Q: The target is a DUF6950 domain-containing protein.

Target sequence: MFEKVKEVVEDYKGKDHVRGLRDCNLMVLKIFDEENYEKMRGRYSTITGGIRASKRAYGVVSMYEYLVKNNDFKEVPKDFIQPFDVIAFPESHNIYLCLGQLWFGVNDFDEFGVISPSDYADGNYMIFRKE

Starting minibinder sequence: MVQESPDFARRIAAGAHTRSELESAKRVLRHFRAGNEKAVDEIFEEAVRAGTAGLPITVAQLLFHVADEPEINPEEASAIFDVLEEALDRRLAQ

Co-folded model of the target and the binder:
């Protein structure tokens, strides 16, 4: 787990967000669900393509729905967030990875990088942990 | 499917959505029903640049879920889409 997260984060950091090749959904799958990562990678390049690919690969249309319905993930209260928890914003569809004091994901420049949680502290988000 | 429909409908009905978001969501619905996925993706890219993509994407997710569900026939899907369009129209009229 720990080595896999470090490997994926270091691979993604500083690189552009590219739908279907390097995006937040693929980041989560590459860390936590390599089987579905392989089903998804390279299968889409548009938002509608991604929705269809998700439905074919794991039966749901969004990463949020995947996290809610996957028995390996549990929702965790915000005060108990830990490194490697997944942060999901259901309304904006943004997804981040907790690294501890900082989050990791796509920044305002459409690149993967470290994100300050204080910019999103009042946001309507959920936290999921794989057990 | 009932579990997912109430959740999406509640988010559309209760959300603090701008007129721009609601209009984009309605355009997505109409183009999706017409089979024009290219137009749907063009609306998404426009909405992403404007910061208003949340509701349009949520609507599309519901549409694809309903359209691809093997236990929902085309008449049932059309009725669900009519209800969604009516809900969007009510929000736009406010």
């Amino acid at each position: 787990m720990f080595e896999k997260v470090k490997e994926v984060v270091e691979d993604y950091k500083g690189k552009d967000h590219v739908r279907g090749l390097r995006d937040c959904n693929l980041m989560v799958l590459k860390i936590f669900d390599e089987e579905n990562y392989e089903k998804m990678r390279g299968r889409y390049s548009t938002i509608t393509g991604g929705i269809r690919a998700s439905k074919r690969a794991y039966g749901v249309v969004s990463m949020y729905e995947y996290l809610v319905k996957n028995n390996d993930f549990k929702e965790v209260p915000k005060d108990f967030i830990q490194p490697f928890d997944v942060i999901a914003f259901p309304e904006s569809h943004n997804i981040y990875l907790c690294l501890g004091q900082l989050w990791f994901g796509v920044n305002d420049f459409d690149e993967f990088g470290v994100i300050s949680p204080s910019d999103y502290a009042d946001g309507n988000y959920m936290i999921f942990r794989k057990e | 499917m009932v579990q997912e429909s109430p959740d999406f409908a509640r988010r559309i009905a209760a959300g603090a959505h701008t007129r721009s978001e609601l209009e984009s969501a309605k355009r997505v619905l109409r183009h999706f029903r017409a089979g024009n996925e290219k137009a749907v993706d063009e609306i998404f890219e426009e909405a992403v640049r404007a910061g208003t993509a949340g509701l349009p994407i949520t609507v599309a997710q519901l549409l694809f879920h309903v359209a691809d569900e093997p236990e929902i026939n085309p008449e049932e899907a059309s009725a669900i889409f009519d209800v969604l369009e009516e809900a969007l129209d009510r929000r736009l009229a406010q």

A: All structures and binding outcomes here come from computation, not measurement.

Q: What does the binder mutation G54->Y do?

A: Predicted binding is greatly reduced. The glycine backbone hydrogen-bonds to target H93, whereas tyrosine loses that bond and rests against target E91. A side chain here probably obstructs close approach.

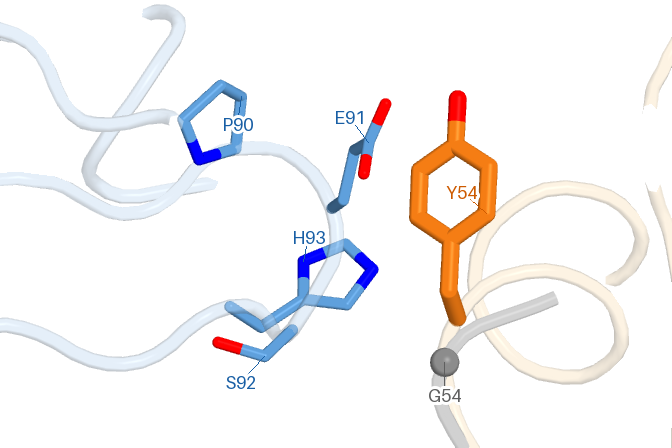
G54->Y near target P90, E91, S92 and H93, with the old side chain gray, the new one orange and target residues blue. Here and below, any dashes link polar atoms that lie close in one sampled model; the text goes by what most predictions agree on, which may be fewer bonds.

Q: How about F44->L?

A: It ranks far better and becomes the parent. Phenylalanine touches target I47 and T48, while leucine touches only I47. Binder E37 now meets target T48, binder E45 reaches target I47, and binder E69 pairs with target K55, though binder I57 leaves I47. The smaller hydrophobic residue may let its helix settle more closely.

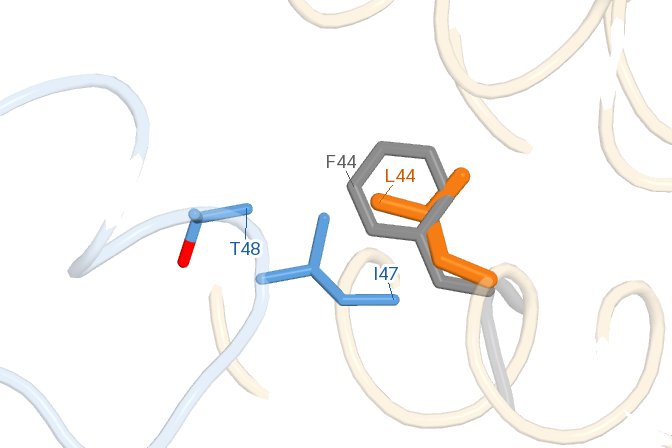
F44->L beside target I47 and T48.

Q: And L55->K?

A: Predicted binding is essentially unchanged, so the parent stays. Leucine only grazes target E91, and lysine finds no lasting partner despite its complementary charge.

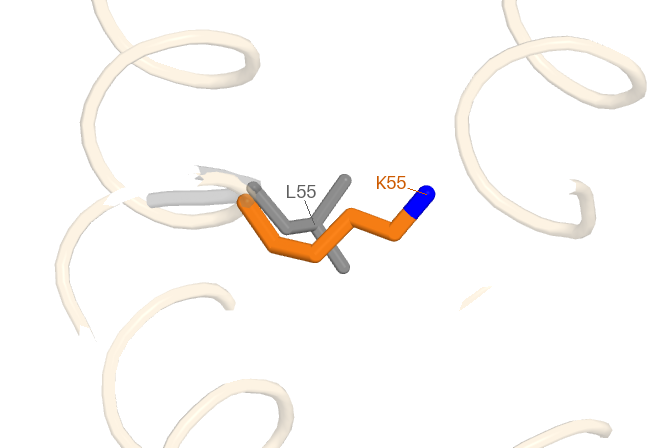
L55->K, with no target residue near enough to show.

Q: What happens with D68->I?

A: It ranks about level with the parent and is not kept. A salt bridge to target R52 gives way to nonpolar contact with target R52 and K55, and binder T58 loses its backbone hydrogen bond to target H93. Arginine and lysine have long hydrocarbon stems, so touching them may offset the losses.

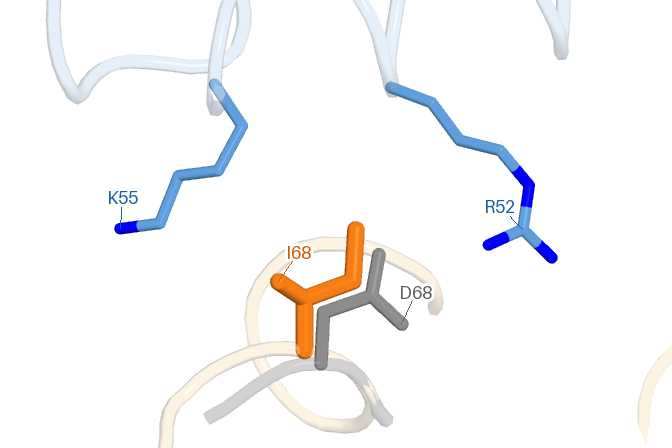
D68->I beside target R52 and K55.

Q: What about T58->H + F64->D?

A: The pair is computed to be unfavorable. Histidine trades threonine's hydrogen bonds to target H93 for simple contact and a bond to the target P90 backbone. Aspartate forms a salt bridge with target K55 and still touches I51, but gives up phenylalanine's contact with target T48 and R52. Lost nonpolar coverage may be the cost, though this step cannot separate the mutations.

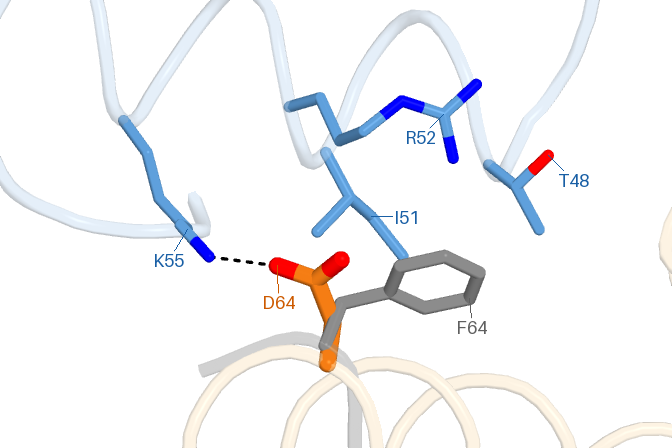
F64->D among target T48, I51, R52 and K55.

Q: How does L44->I + E45->R fare?

A: It ranks worse. Isoleucine still touches target I47, but arginine loses both glutamate's contact with that residue and its salt bridge to target R19. A positive charge facing R19 is a plausible cause, although the branching of isoleucine could also matter.

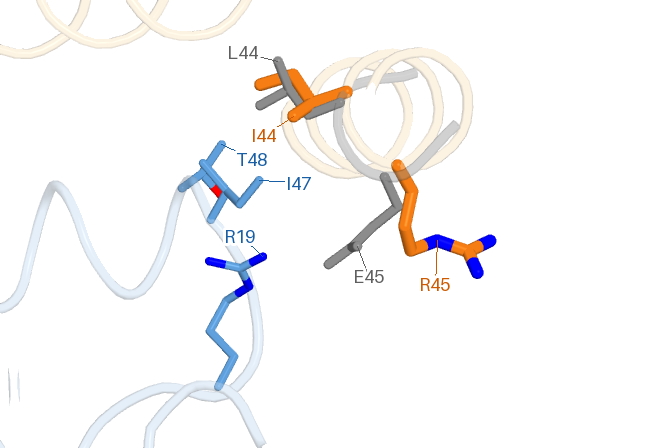
L44->I + E45->R near target R19, I47 and T48.

Q: What is the effect of Q61->I?

A: It is expected to hurt. Both residues lie against target I51 and V61, but binder E37 loses its close fit with target T48, and binder E69 its salt bridge to target K55. Isoleucine branches next to the backbone, which may shift how the helix sits.

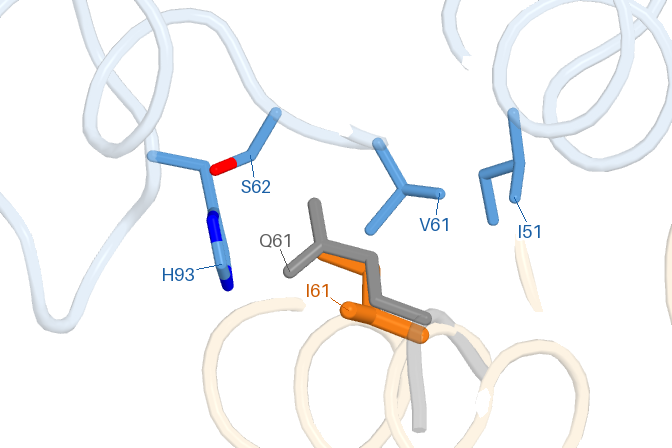
Q61->I near target I51, V61, S62 and H93.

Q: And Q61->L?

A: Predicted binding holds about steady, and glutamine stays. Leucine keeps the contacts with target I51 and V61 and adds S62. Since it is tolerated where isoleucine is not, shape seems to count for more than polarity here.

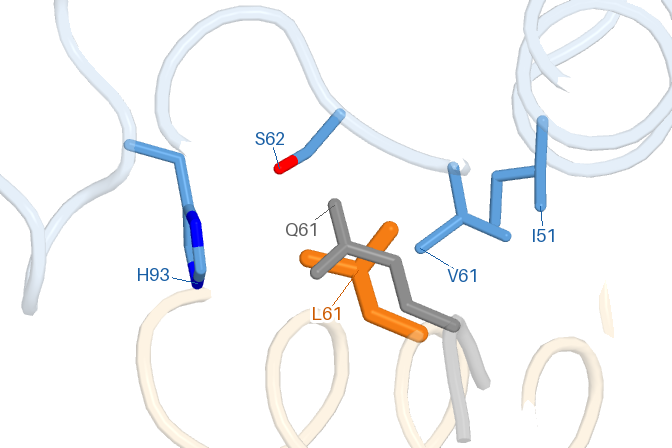
Q61->L near target I51, V61, S62 and H93.

Q: What comes of L55->G + D68->Q?

A: The pair ranks about the same and is not carried forward. Glycine gives up only a faint contact with target E91. Glutamine replaces the salt bridge to target R52 by lying along R52 and K55, again suggesting that binder position 68 need not be charged.

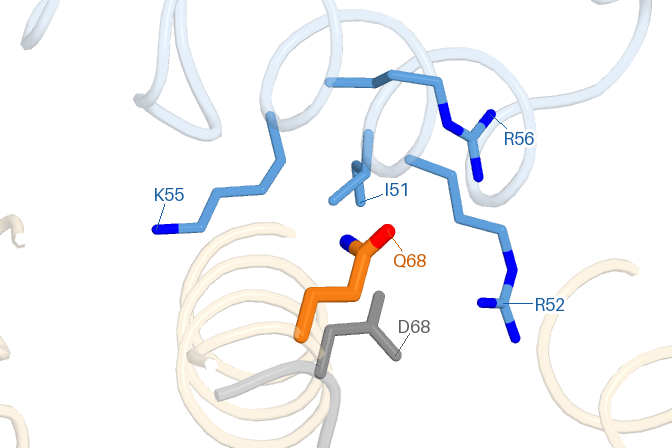
D68->Q near target I51, R52, K55 and R56.

Q: What does I57->E do?

A: It makes a poorer predicted binder. Glutamate retains the contact with target H93 and adds one with target I47, so lost contacts do not explain the result. Partly burying a charge beside a hydrophobic residue may be costly.

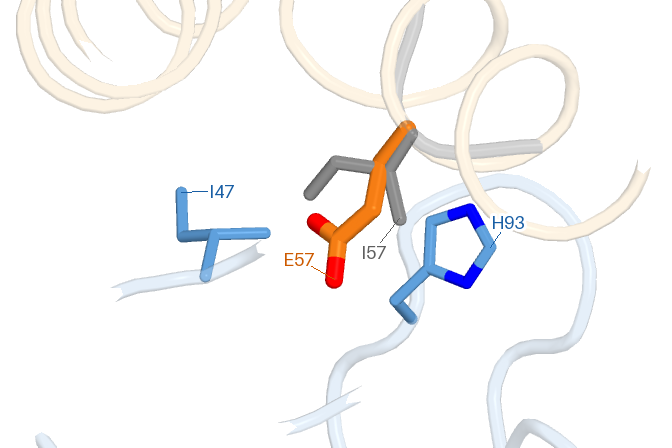
I57->E beside target I47 and H93.

Q: How about P56->Y?

A: Predicted binding is reduced. Neither residue touches the target consistently, although binder T58 loses its backbone bond to target H93 and binder D68 gains contact with target K55. The effect is presumably indirect, perhaps because proline helps shape this part of the helix.

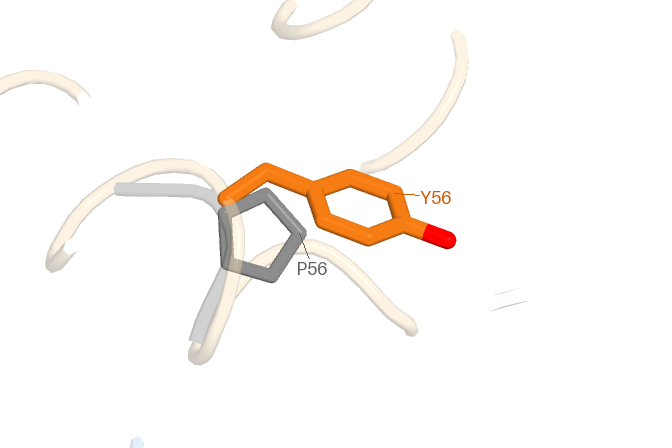
P56->Y, with no target residue near enough to show.

Q: And E45->F?

A: This is computed to be unfavorable. The salt bridge to target R19 disappears, the ring only brushes target I47, and binder T58 loses its backbone bond to target H93. Together with the earlier arginine variant, this suggests that binder position 45 benefits from a negative charge.

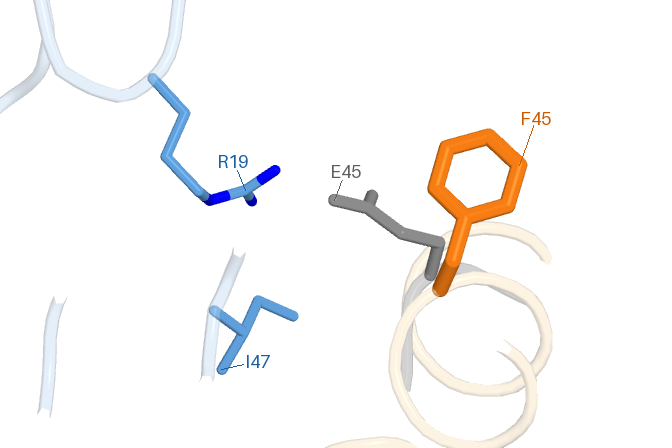
E45->F beside target R19 and I47.

Q: Where does G54->L rank?

A: Far worse than the parent. Leucine meets target E91 and S92, but the backbone hydrogen bond to target H93 is gone. Aliphatic and aromatic replacements both lose this bond, which points to a lack of room.

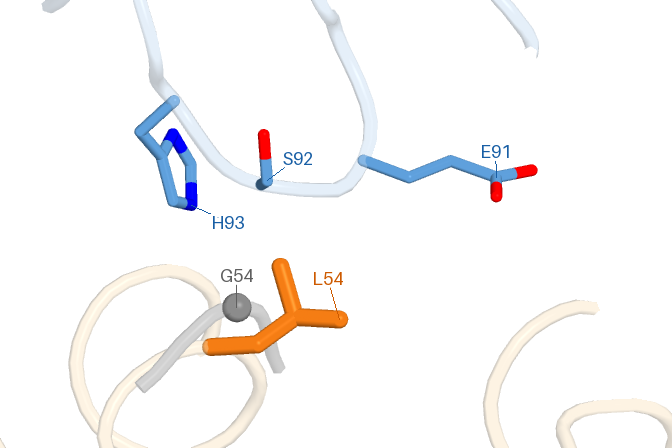
G54->L near target E91, S92 and H93.

Q: What about R11->Y + L44->F?

A: The combination is expected to hurt. Binder position 11 merely swaps a glancing contact with target P90 for one with E91. Phenylalanine regains target T48 and binder I57 returns to target I47, while binder E37 and E45 lose their close fit with T48 and I47, respectively. That undoes much of the F44->L rearrangement, making position 44 the likelier cause.

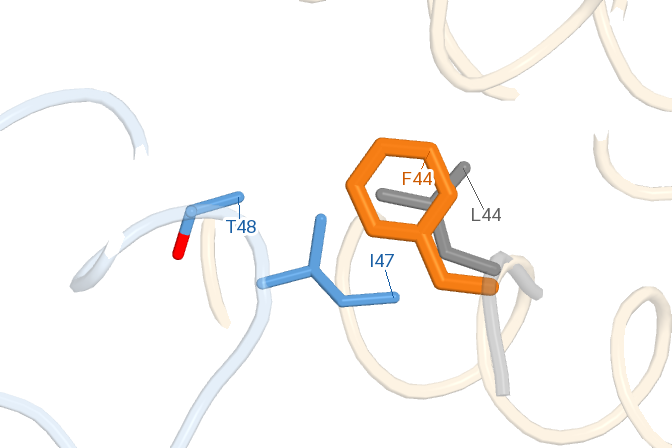
L44->F beside target I47 and T48.

Q: What happens with L44->Y + F64->D?

A: Predicted binding is sharply reduced. In the parent, these positions cover target I47, T48, I51 and R52, but the variant cannot be placed reliably on the target, so its contacts are unknown. Adding bulk at one site and charge at the other may be too much for this patch.

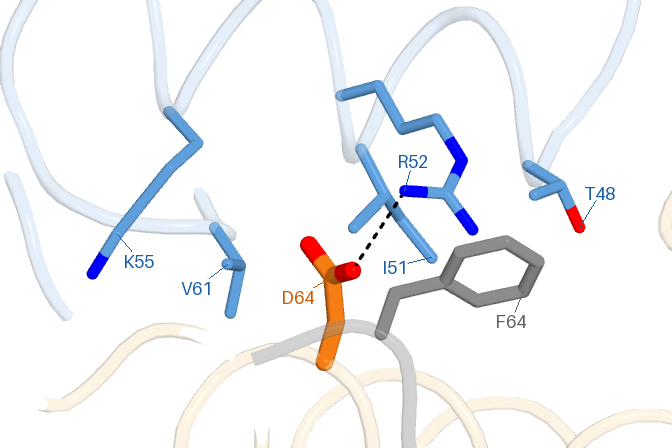
F64->D with target T48, I51, R52, K55 and V61.

Q: How does T58->R fare?

A: It ranks better and becomes the parent, with L44 retained. Threonine's hydrogen bonds to target H93 are replaced by an arginine that lies against H93 and bonds to the target P90 backbone. Binder M1 also gains contact with target E65 and V68, and binder V2 with target V61. Arginine's reach may suit this loop, though histidine makes similar local contacts in the earlier pair with F64->D, so these alone do not guarantee a gain.

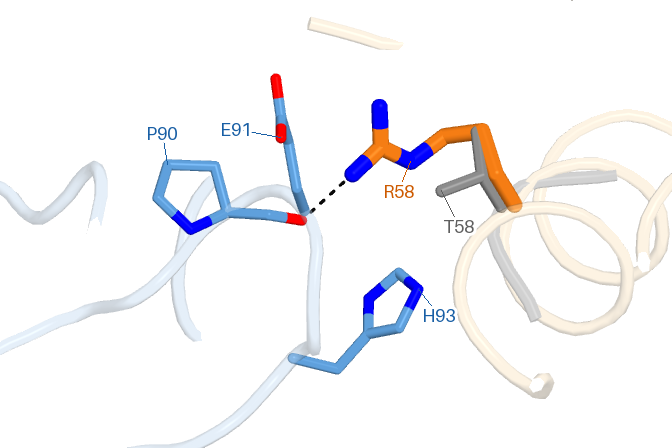
T58->R near target P90, E91 and H93.

Q: And D41->N + F64->V?

A: Predicted binding is improved, and both mutations enter the parent. Asparagine loses aspartate's hydrogen bond to target T46 but still touches it, and keeps the bonds to the target T48 side chain and the I47 and T48 backbone. Valine holds target I51 and R52 while releasing T48. Binder V40 also leaves T48, and binder D68 gains close contact and a salt bridge with target R52. A smaller hydrophobic residue may make room for that pairing, but neither mutation can be credited alone.

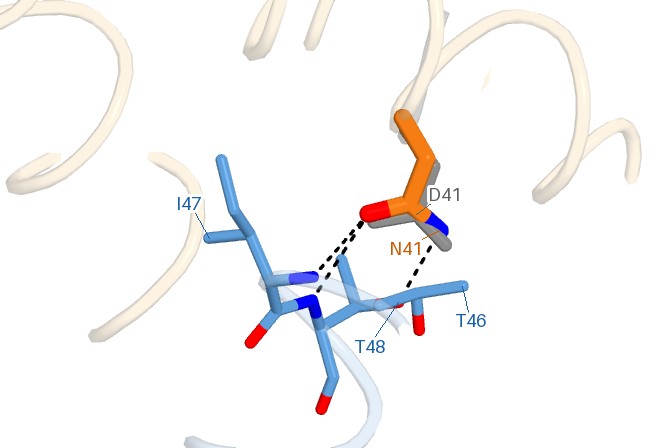
D41->N beside target T46, I47 and T48.

Q: What does M1->P + H65->Y do?

A: It is computed to be about neutral, so the parent stands. Proline drops methionine's contact with target E65. Tyrosine exchanges histidine's hydrogen bond to target K55 for contact with target K55 and V61, while binder D68 shifts its charge pairing from target R52 to K55 and R56. The gains and losses may cancel.

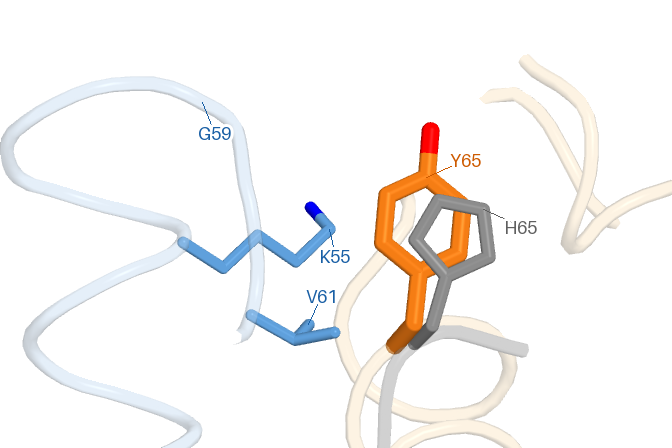
H65->Y near target K55, G59 and V61.

Q: Which design ranks best overall?

A: The one carrying D41->N + F44->L + T58->R + F64->V. It is a far better predicted binder than the start, and its interface is modelled with confidence.

Its sequence: MVQESPDFARRIAAGAHTRSELESAKRVLRHFRAGNEKAVNEILEEAVRAGTAGLPIRVAQLLVHVADEPEINPEEASAIFDVLEEALDRRLAQ

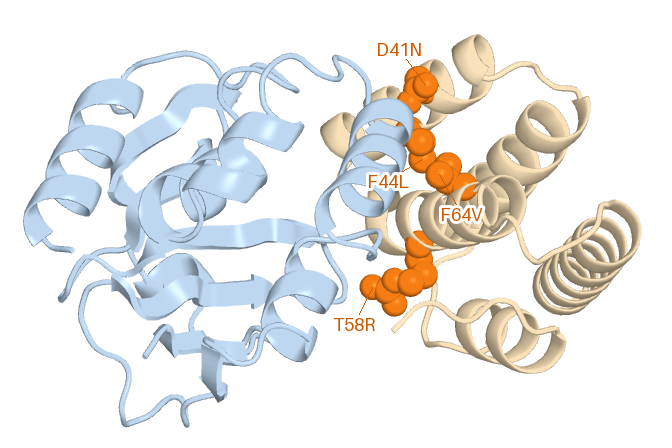
The whole complex, with the target pale blue, the binder pale orange and side chains that differ from the start as orange spheres.

Q: What does this target want from a binder?

A: Along the target helix bearing I47, T48, I51 and R52, the predictions favor modest hydrophobic side chains. Binder L44 has the clearest support, while V64 is favored together with N41, which hydrogen-bonds to the backbone at the start of that helix. Binder position 61 accepts glutamine or leucine against target I51 and V61.

Around target P90 and H93, they favor glycine at binder position 54, hydrophobic isoleucine at 57 and arginine at 58. They also favor an acidic residue at 45, facing target R19. Binder E37, D68 and E69 pair with target R52 or K55, although position 68 tolerates neutral residues and position 55 seems to matter little.

The binder changes that the predictions disfavor are bulk at 54, aromatic rings at 44, loss of the acid at 45, tyrosine in place of P56, glutamate at 57 and isoleucine at 61. Aspartate at 64 also looks unfavorable, though it appears only alongside other mutations.